# Side-chain replacements in a nanobody designed against CutA

The target is CutA, a bacterial divalent-cation tolerance protein.

Target sequence: MALLPGPVADGDVLQVFTTLPAAEDAERLARALVESGQAACVQVAGPINSTYRWQGRVEHTREWLCLVKTDRRHWPALEQAVLRLHPYDTPELIAVPVVAGNRRYLDWLASVMAGGGQEE

The site combines aromatic side chains on strands, two helices and a loop running from His86 to Thr90.

Starting nanobody: QVQLQESGGGLVQPGGSLRLSCAASGSISDINPMGWYRQVPGKERELVATIKSSGSTIFADSARGRFTISRGNAKNTVYLQMNNLKPEDTAVYYCWSFTKPGGGVQTWGQGTQVTVSS

In silico complex, binder last:
Amino acid sequence: MALLPGPVADGDVLQVFTTLPAAEDAERLARALVESGQAACVQVAGPINSTYRWQGRVEHTREWLCLVKTDRRHWPALEQAVLRLHPYDTPELIAVPVVAGNRRYLDWLASVMAGGGQEE
Amino acid sequence: QVQLQESGGGLVQPGGSLRLSCAASGSISDINPMGWYRQVPGKERELVATIKSSGSTIFADSARGRFTISRGNAKNTVYLQMNNLKPEDTAVYYCWSFTKPGGGVQTWGQGTQVTVSS
Repeated sequence: MALLPGPVADGDVLQVFTTLPAAEDAERLARALVESGQAACVQVAGPINSTYRWQGRVEHTREWLCLVKTDRRHWPALEQAVLRLHPYDTPELIAVPVVAGNRRYLDWLASVMAGGGQEE
Repeated sequence: QVQLQESGGGLVQPGGSLRLSCAASGSISDINPMGWYRQVPGKERELVATIKSSGSTIFADSARGRFTISRGNAKNTVYLQMNNLKPEDTAVYYCWSFTKPGGGVQTWGQGTQVTVSS
């Protein structure tokens, strides 16, 4: 049974999440990923409240969230770029597959990512 | 718990230099990323420089070429050397450190004022 009508072309679109300690960090990362062709778009949201357990305590902090649209082909280069540009040693950097979406939007995304594979 | 103590801020003329220091203490057992952010009243904090546990560094464009960041012999101390200071560098400079995989735990110092005025 199909989960939704119009499955994603290529099946390889990724929604990627990472969090950064300041708005400027998130904005810098967003520009770099789009300009290098490693992401079709990046949305920056924030501040968000991060709650987590660390060394026996529940901690709270403010962070900024990057929502990155890319594909599986670009994932290795995107991961390396994020690790290079991110101020944390071990940033949260996770991806989920896009299983369905607006077809015209997904076609646009695929076309941008195909062009982003140009030599440079 | 990690505690950060900053020093070295002050008033300088344009073109001058300052060296900021940050010492981490408390529950720090390994080399952690440390660095500097700054804040001008009415604006969000912005990156100045970070030195990661590997020794690699990240600089804001405004700082590149004028500032350097280094770690002292003790793994829990970092220095920010600021050269060729400009009035737009005036801000409160905050040291920060990060200790947890995945982010989230941020320790900020109290801040040190840097004022660059003619």

Numbering is sequential along each chain rather than following an antibody scheme. Every structure and outcome here comes from computation, and no affinity has been measured.

## Lys100Ile + Gly104Ser + Val105Met

Predicted affinity falls sharply with these three CDR3 replacements. In the starting design, Lys100 and Val105 lie against target Tyr52 and Trp54, and the backbones of Gly104 and Val105 hydrogen-bond to that tyrosine. The variant cannot be placed reliably, and no single replacement can be blamed.

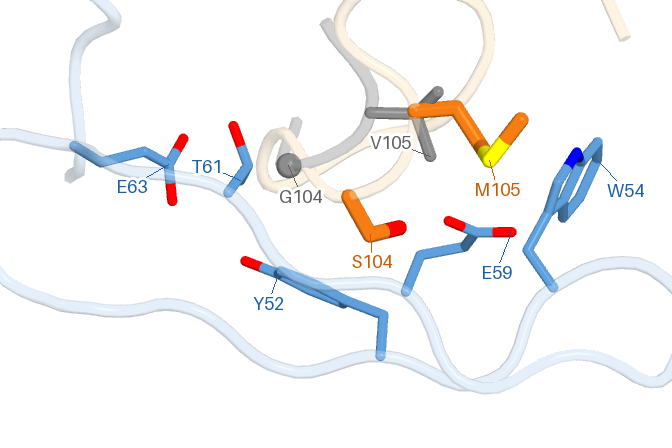
Val105Met and Gly104Ser near target Tyr52, Trp54 and Glu59, with old side chains gray, new ones orange and target residues blue. In every panel, a dashed line is a polar contact in that particular model; some don't hold up in repeat predictions, and the text doesn't count them.

## Gly103Pro

This CDR3 replacement lowers predicted affinity. Gly103 only grazes target Glu63, Tyr88 and Thr90, yet the proline variant has no dependable pose. Proline's ring may forbid a backbone shape that glycine allows.

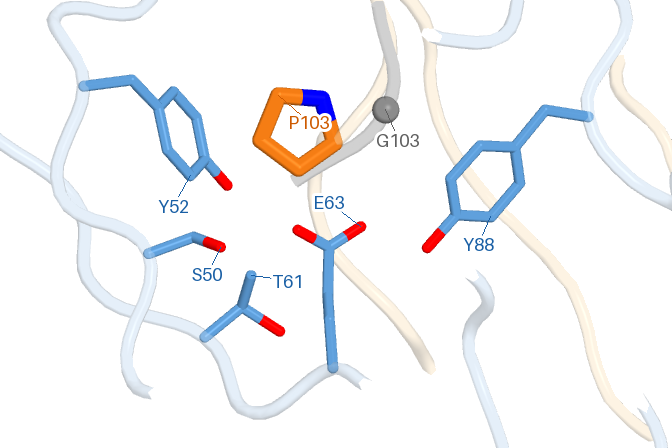
Gly103Pro near target Tyr52, Glu63 and Tyr88.

## Asn32Gly + Gln106Asn

Predicted affinity rises greatly, and this variant becomes the running best. In CDR3, Gln106 hydrogen-bonded to target Thr61 and the Arg62 backbone; the shorter Asn106 bonds to Thr61 and Tyr88, perhaps a better fit for its amide. CDR1 position 32 goes from no lasting contact to brushing target Asp89. Either replacement could contribute.

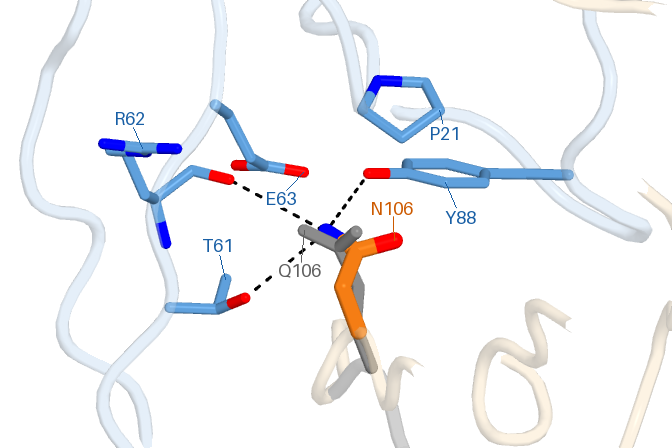
Gln106Asn among target Pro21, Thr61, Arg62 and Tyr88.

## Pro33Glu

A steep fall in predicted affinity follows. Pro33 in CDR1 rests on target Tyr88 and Asp89, whereas the glutamate variant finds no convincing placement. A longer, acidic side chain probably fits badly beside that aspartate.

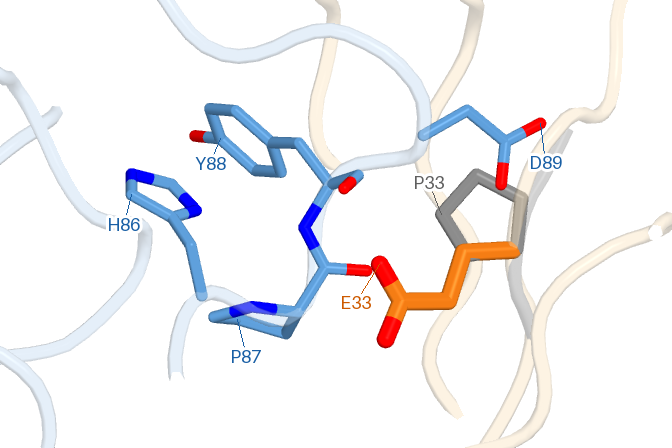
Pro33Glu, laid onto the earlier design's pose, beside target Tyr88 and Asp89.

## Lys52His + Gly104Glu

Predicted affinity drops a long way. Lys52 in CDR2 hydrogen-bonds to the backbone of target Leu83 and His86, at a helix end where free carbonyls typically welcome positive charge. Histidine bonds to the His86 and Pro87 backbone but misses Leu83. Glu104 keeps the backbone bond to target Tyr52, though it adds acid to an already acidic region.

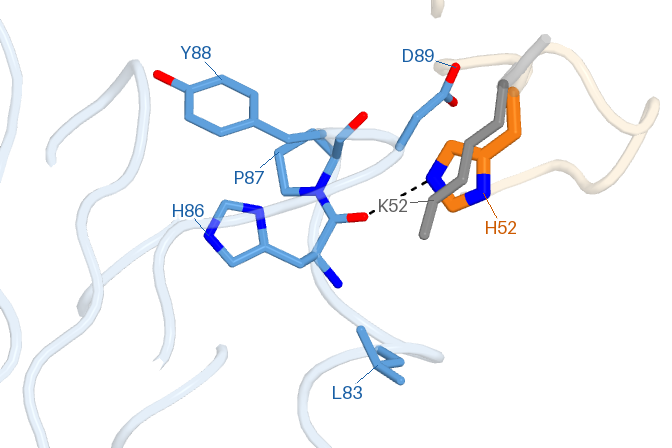
Lys52His beside target Leu83, His86 and Pro87.

## Thr50Arg

Here predicted affinity falls heavily. Thr50 in CDR2 simply leans on target Pro87, while arginine adds hydrogen bonds to the backbone of Arg84, His86 and Pro87. However, binder Lys52 and Ile58 each lose a contact with this loop, suggesting that arginine crowds its neighbours.

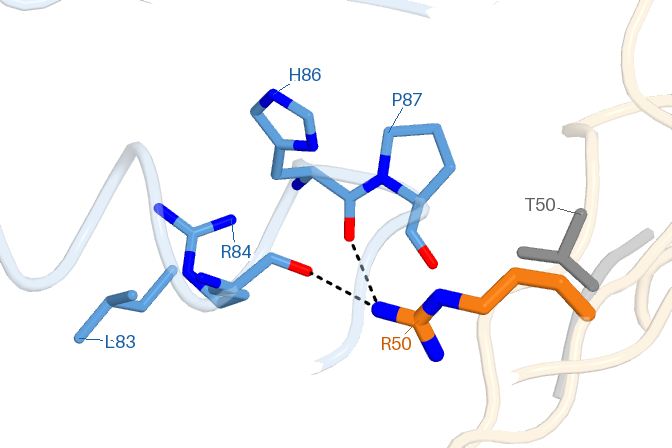
Thr50Arg beside target Arg84, His86 and Pro87.

## Asn106Phe

The variant's predicted affinity falls far below the running best. Phenylalanine touches target Pro21 and Tyr88 but makes none of asparagine's hydrogen bonds. Binder Trp96 also loses its hold on target Pro87 and Tyr88, so the ring may disturb nearby packing.

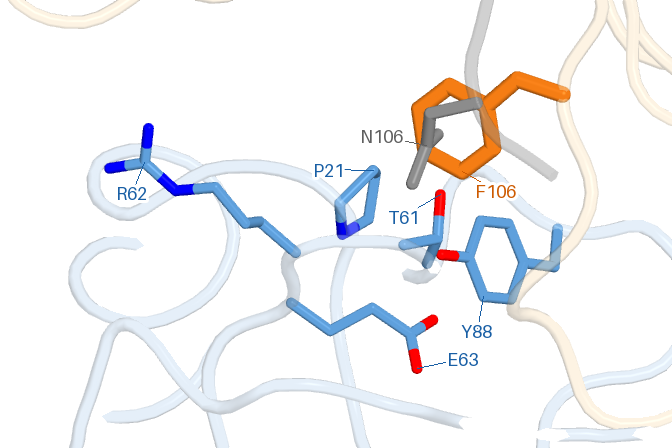
Asn106Phe among target Pro21, Thr61 and Tyr88.

## Asn106Leu

Leucine causes a large fall in predicted affinity. It is close to asparagine in size, but only skims target Thr61, and the bonds to Thr61 and Tyr88 vanish. Polarity seems to matter here as well as shape.

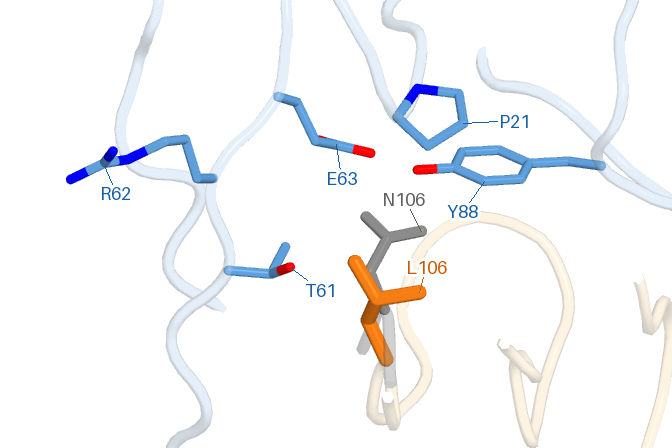
Asn106Leu among target Pro21, Thr61 and Tyr88.

## Gly103Leu

Predicted affinity falls. Both residues make only glancing contact with target Tyr52 and Trp54, while binder Pro101 rearranges its contacts. Leucine gains no real packing and, like proline, probably costs backbone freedom.

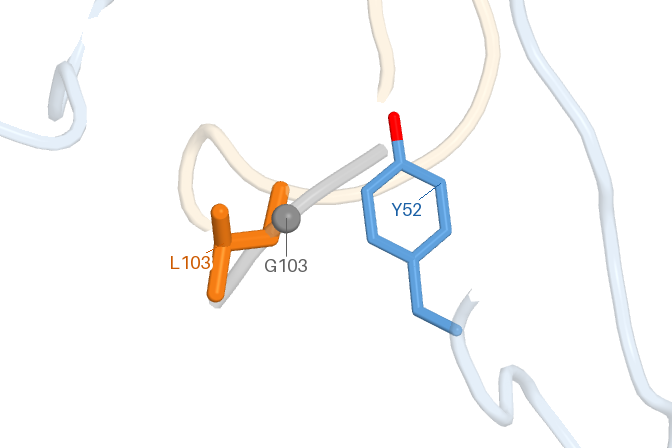
Gly103Leu near target Tyr52.

## Ser53Gly + Gly104Asn

Together these send predicted affinity sharply down. Ser53 in CDR2 hydrogen-bonds to target Asp89 through both backbone and hydroxyl, and glycine keeps neither bond. Asn104 retains the backbone bond to target Tyr52 and adds packing. Losing the hold on Asp89 is a plausible cause, though not an isolated one.

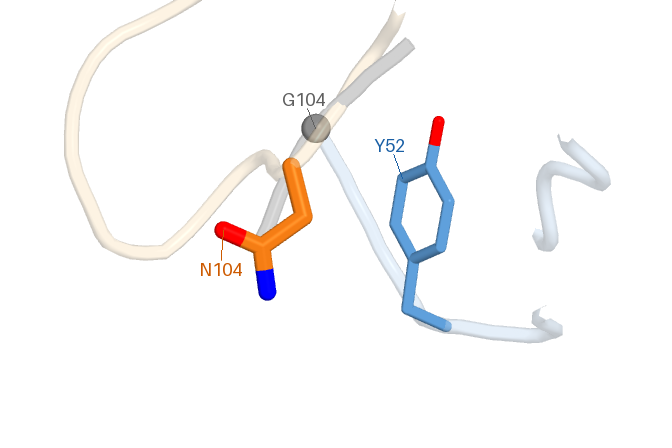
Gly104Asn beside target Tyr52.

## Phe98Asn

Predicted affinity rises, making this the running best. Both side chains at this CDR3 position sit against target Tyr88. Elsewhere, binder Leu47 gains target Arg28, Pro101 shifts from target Thr90 to Trp54, and Asn106 leaves target Pro21. The smaller residue may let the nanobody settle differently, but the contacts offer no clear explanation.

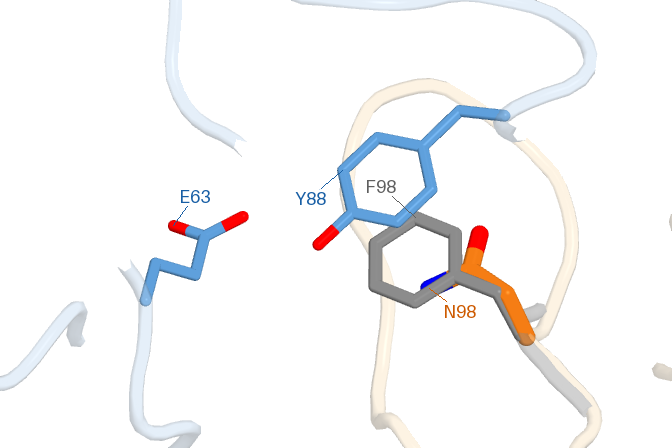
Phe98Asn near target Glu63 and Tyr88.

## Gly102Phe + Val105Thr

Predicted affinity holds about level, so the running best stays. Phe102 presses on target Thr90, which glycine hardly reached. Thr105 trades valine's packing against target Tyr52 and Glu59 for an extra hydrogen bond to Tyr52, while binder Gly104 loses its own. Gains and losses may cancel.

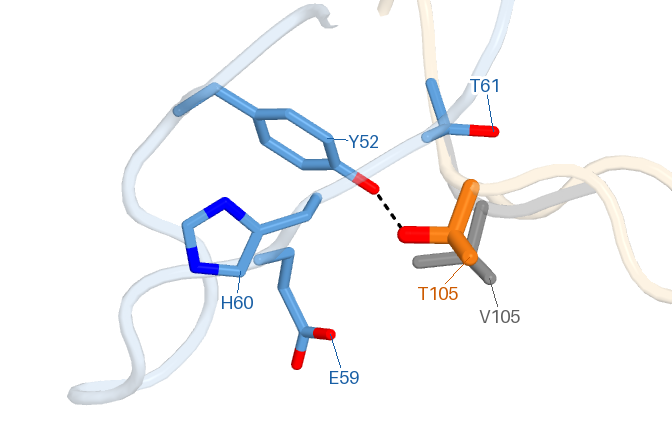
Val105Thr near target Tyr52, Glu59 and Thr61.

## Asp30Met + Pro33Ala + Gly104His

With this trio predicted affinity rises, and the variant takes over as the running best. Glycine at 104 offered a backbone bond to target Tyr52. Histidine instead hydrogen-bonds to target Thr19 and Glu63 and nestles against Tyr52, Glu63 and Glu92, a setting that suits a polar ring. In CDR1, position 30 exchanges a bond to target Gln55 for packing on Trp54, and Ala33 makes lighter contact than proline did. The credit cannot be divided among the three.

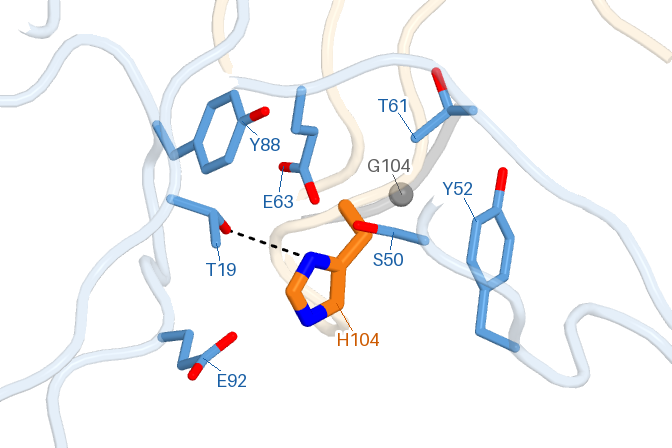
Gly104His among target Thr19, Tyr52, Glu63 and Glu92.

## Ala33Arg

Predicted affinity falls steeply. Alanine just brushes target Pro87 and Asp89; arginine lies against both and bonds to the Pro87 backbone. Meanwhile binder Lys52 loses its bonds to target Leu83 and His86. Since glutamate also fared badly here, length may matter more than the sign of the charge.

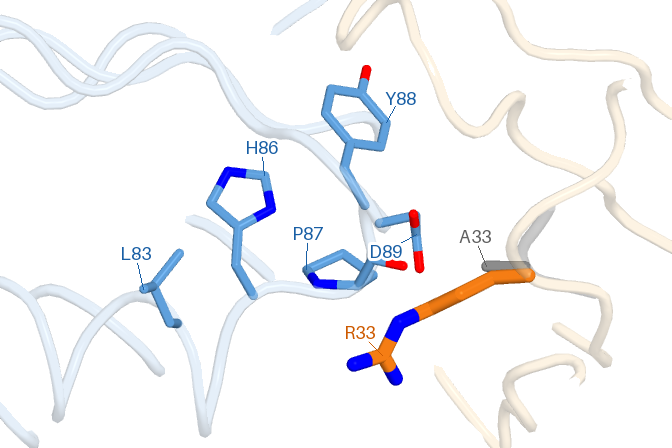
Ala33Arg beside target His86, Pro87 and Asp89.

## Thr50Tyr + Thr99Tyr + His104Arg

The result is a large fall in predicted affinity. The variant enlarges two threonines, near target Pro87 and Trp54 respectively, and removes the histidine that bonded to target Thr19 and Glu63. No trustworthy pose emerges, so crowding is only a guess.

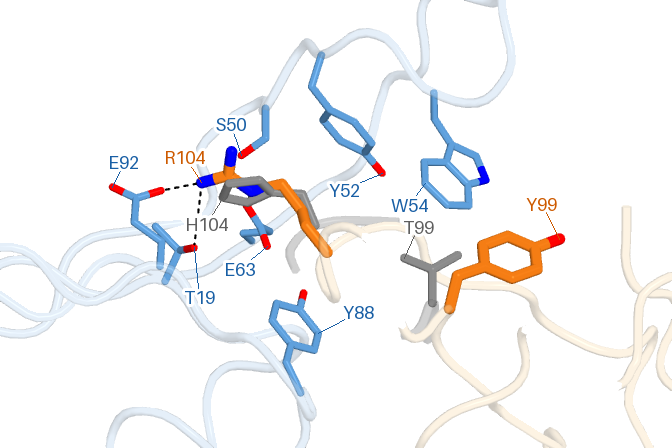
His104Arg and Thr99Tyr near target Tyr52, Trp54, Glu63 and Glu92.

## Lys52Arg

Predicted affinity is essentially unchanged, and lysine stays. Arginine preserves the hydrogen bonds to the backbone of target Leu83 and His86, adds one to Arg84 and gives up packing on Pro87. Either long, positive side chain appears to suit this helix end.

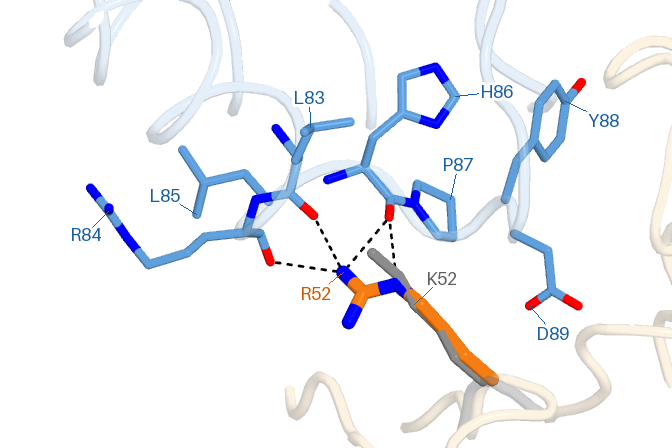
Lys52Arg beside target Leu83, Arg84 and His86.

## Ser53Ala + Pro101Leu

This pair leaves predicted affinity about the same and is not carried forward. Ala53 lacks the hydroxyl but keeps the backbone bond to target Asp89, and binder Ala33 gains another. In CDR3, Leu101 touches target Trp54 more lightly than proline did. The serine hydroxyl looks dispensable in this combination.

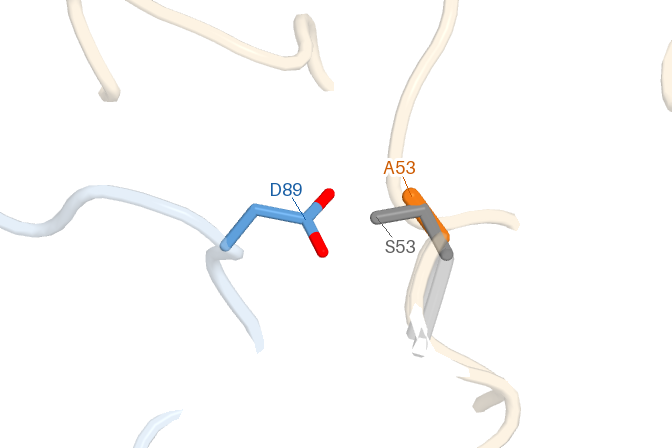
Ser53Ala beside target Asp89.

## Asn106Trp

Tryptophan makes predicted affinity fall sharply. It still hydrogen-bonds to target Tyr88 and adds packing on Thr61, but binder Lys100 and His104 lose their bonds to target Thr90 and Thr19 respectively. The bulk probably displaces CDR3, so hydrogen bonding alone seems insufficient.

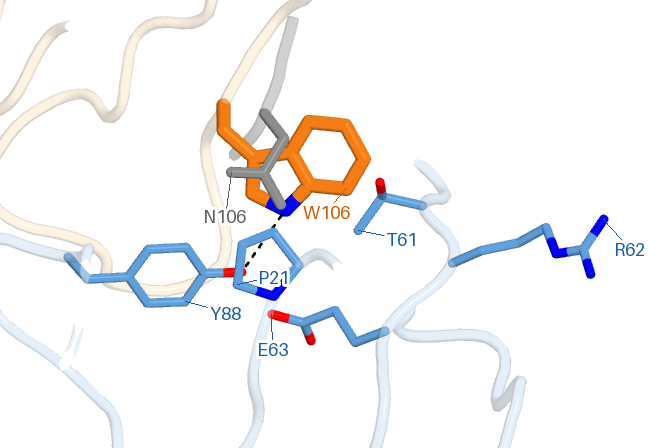
Asn106Trp near target Thr61 and Tyr88.

## Ala33Val + Ser53Ile + His104Asp

Predicted affinity ends up far lower. Asp104 gives up histidine's hydrogen bonds and sits close to target Glu63 and Glu92, where repulsion is likely. Ile53 loses hold of target Asp89, and Val33 gains packing on target Tyr88. Any of the three may contribute.

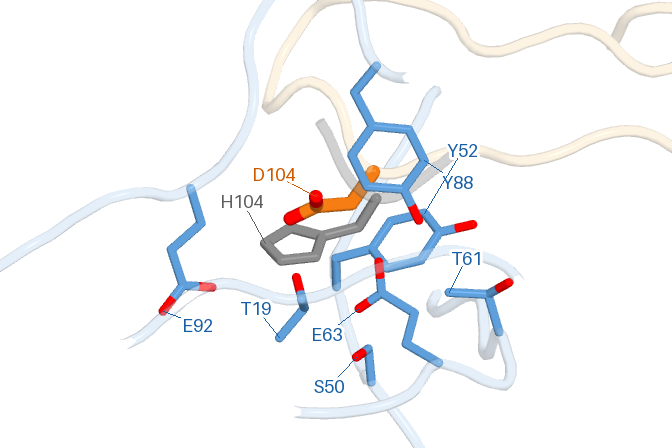
His104Asp among target Thr19, Glu63 and Glu92.

## The resulting design

The overall best carries Asp30Met + Asn32Gly + Pro33Ala + Phe98Asn + Gly104His + Gln106Asn. Its interface is confidently modelled, and its predicted affinity is far above the starting design's.

Final nanobody: QVQLQESGGGLVQPGGSLRLSCAASGSISMIGAMGWYRQVPGKERELVATIKSSGSTIFADSARGRFTISRGNAKNTVYLQMNNLKPEDTAVYYCWSNTKPGGHVNTWGQGTQVTVSS

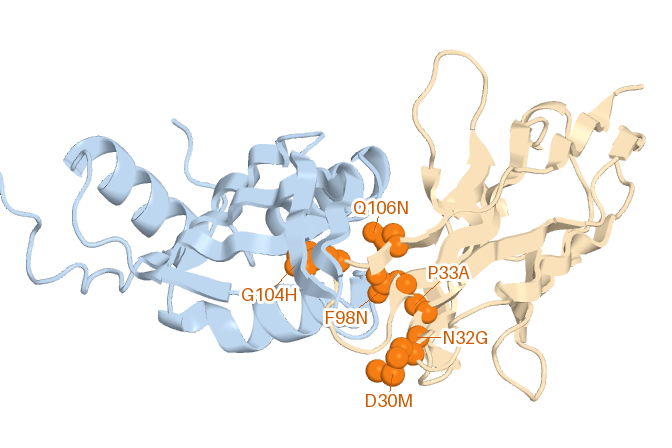
The whole final complex, with the target pale blue, the binder pale orange and side chains that differ from the start as orange spheres.

## What CutA wants from a binder

Along the target's His86 to Thr90 loop, the predictions favor lysine or arginine at binder position 52, reaching the helix-end backbone, and a backbone bond from position 53 to target Asp89. Small residues are preferred at binder positions 33 and 50, where arginine makes new bonds but costs its neighbours theirs.

In CDR3, the predictions favor asparagine at 98 and 106, both against target Tyr88, and glycine at 103. The best design also puts His104 beside target Glu63 and Glu92, and covers target Trp54 with Met30, Thr99, Pro101 and Val105, though none of these was tested alone. Framework residues Tyr37, Leu47 and Trp108 add contacts with target Asp25, Arg28 and Pro21 respectively.

The predictions argue against hydrophobic or bulky side chains at binder position 106, long charged ones at 33 and, less certainly, acids at 104. Extra contacts at one position are worth little when they dislodge those around it.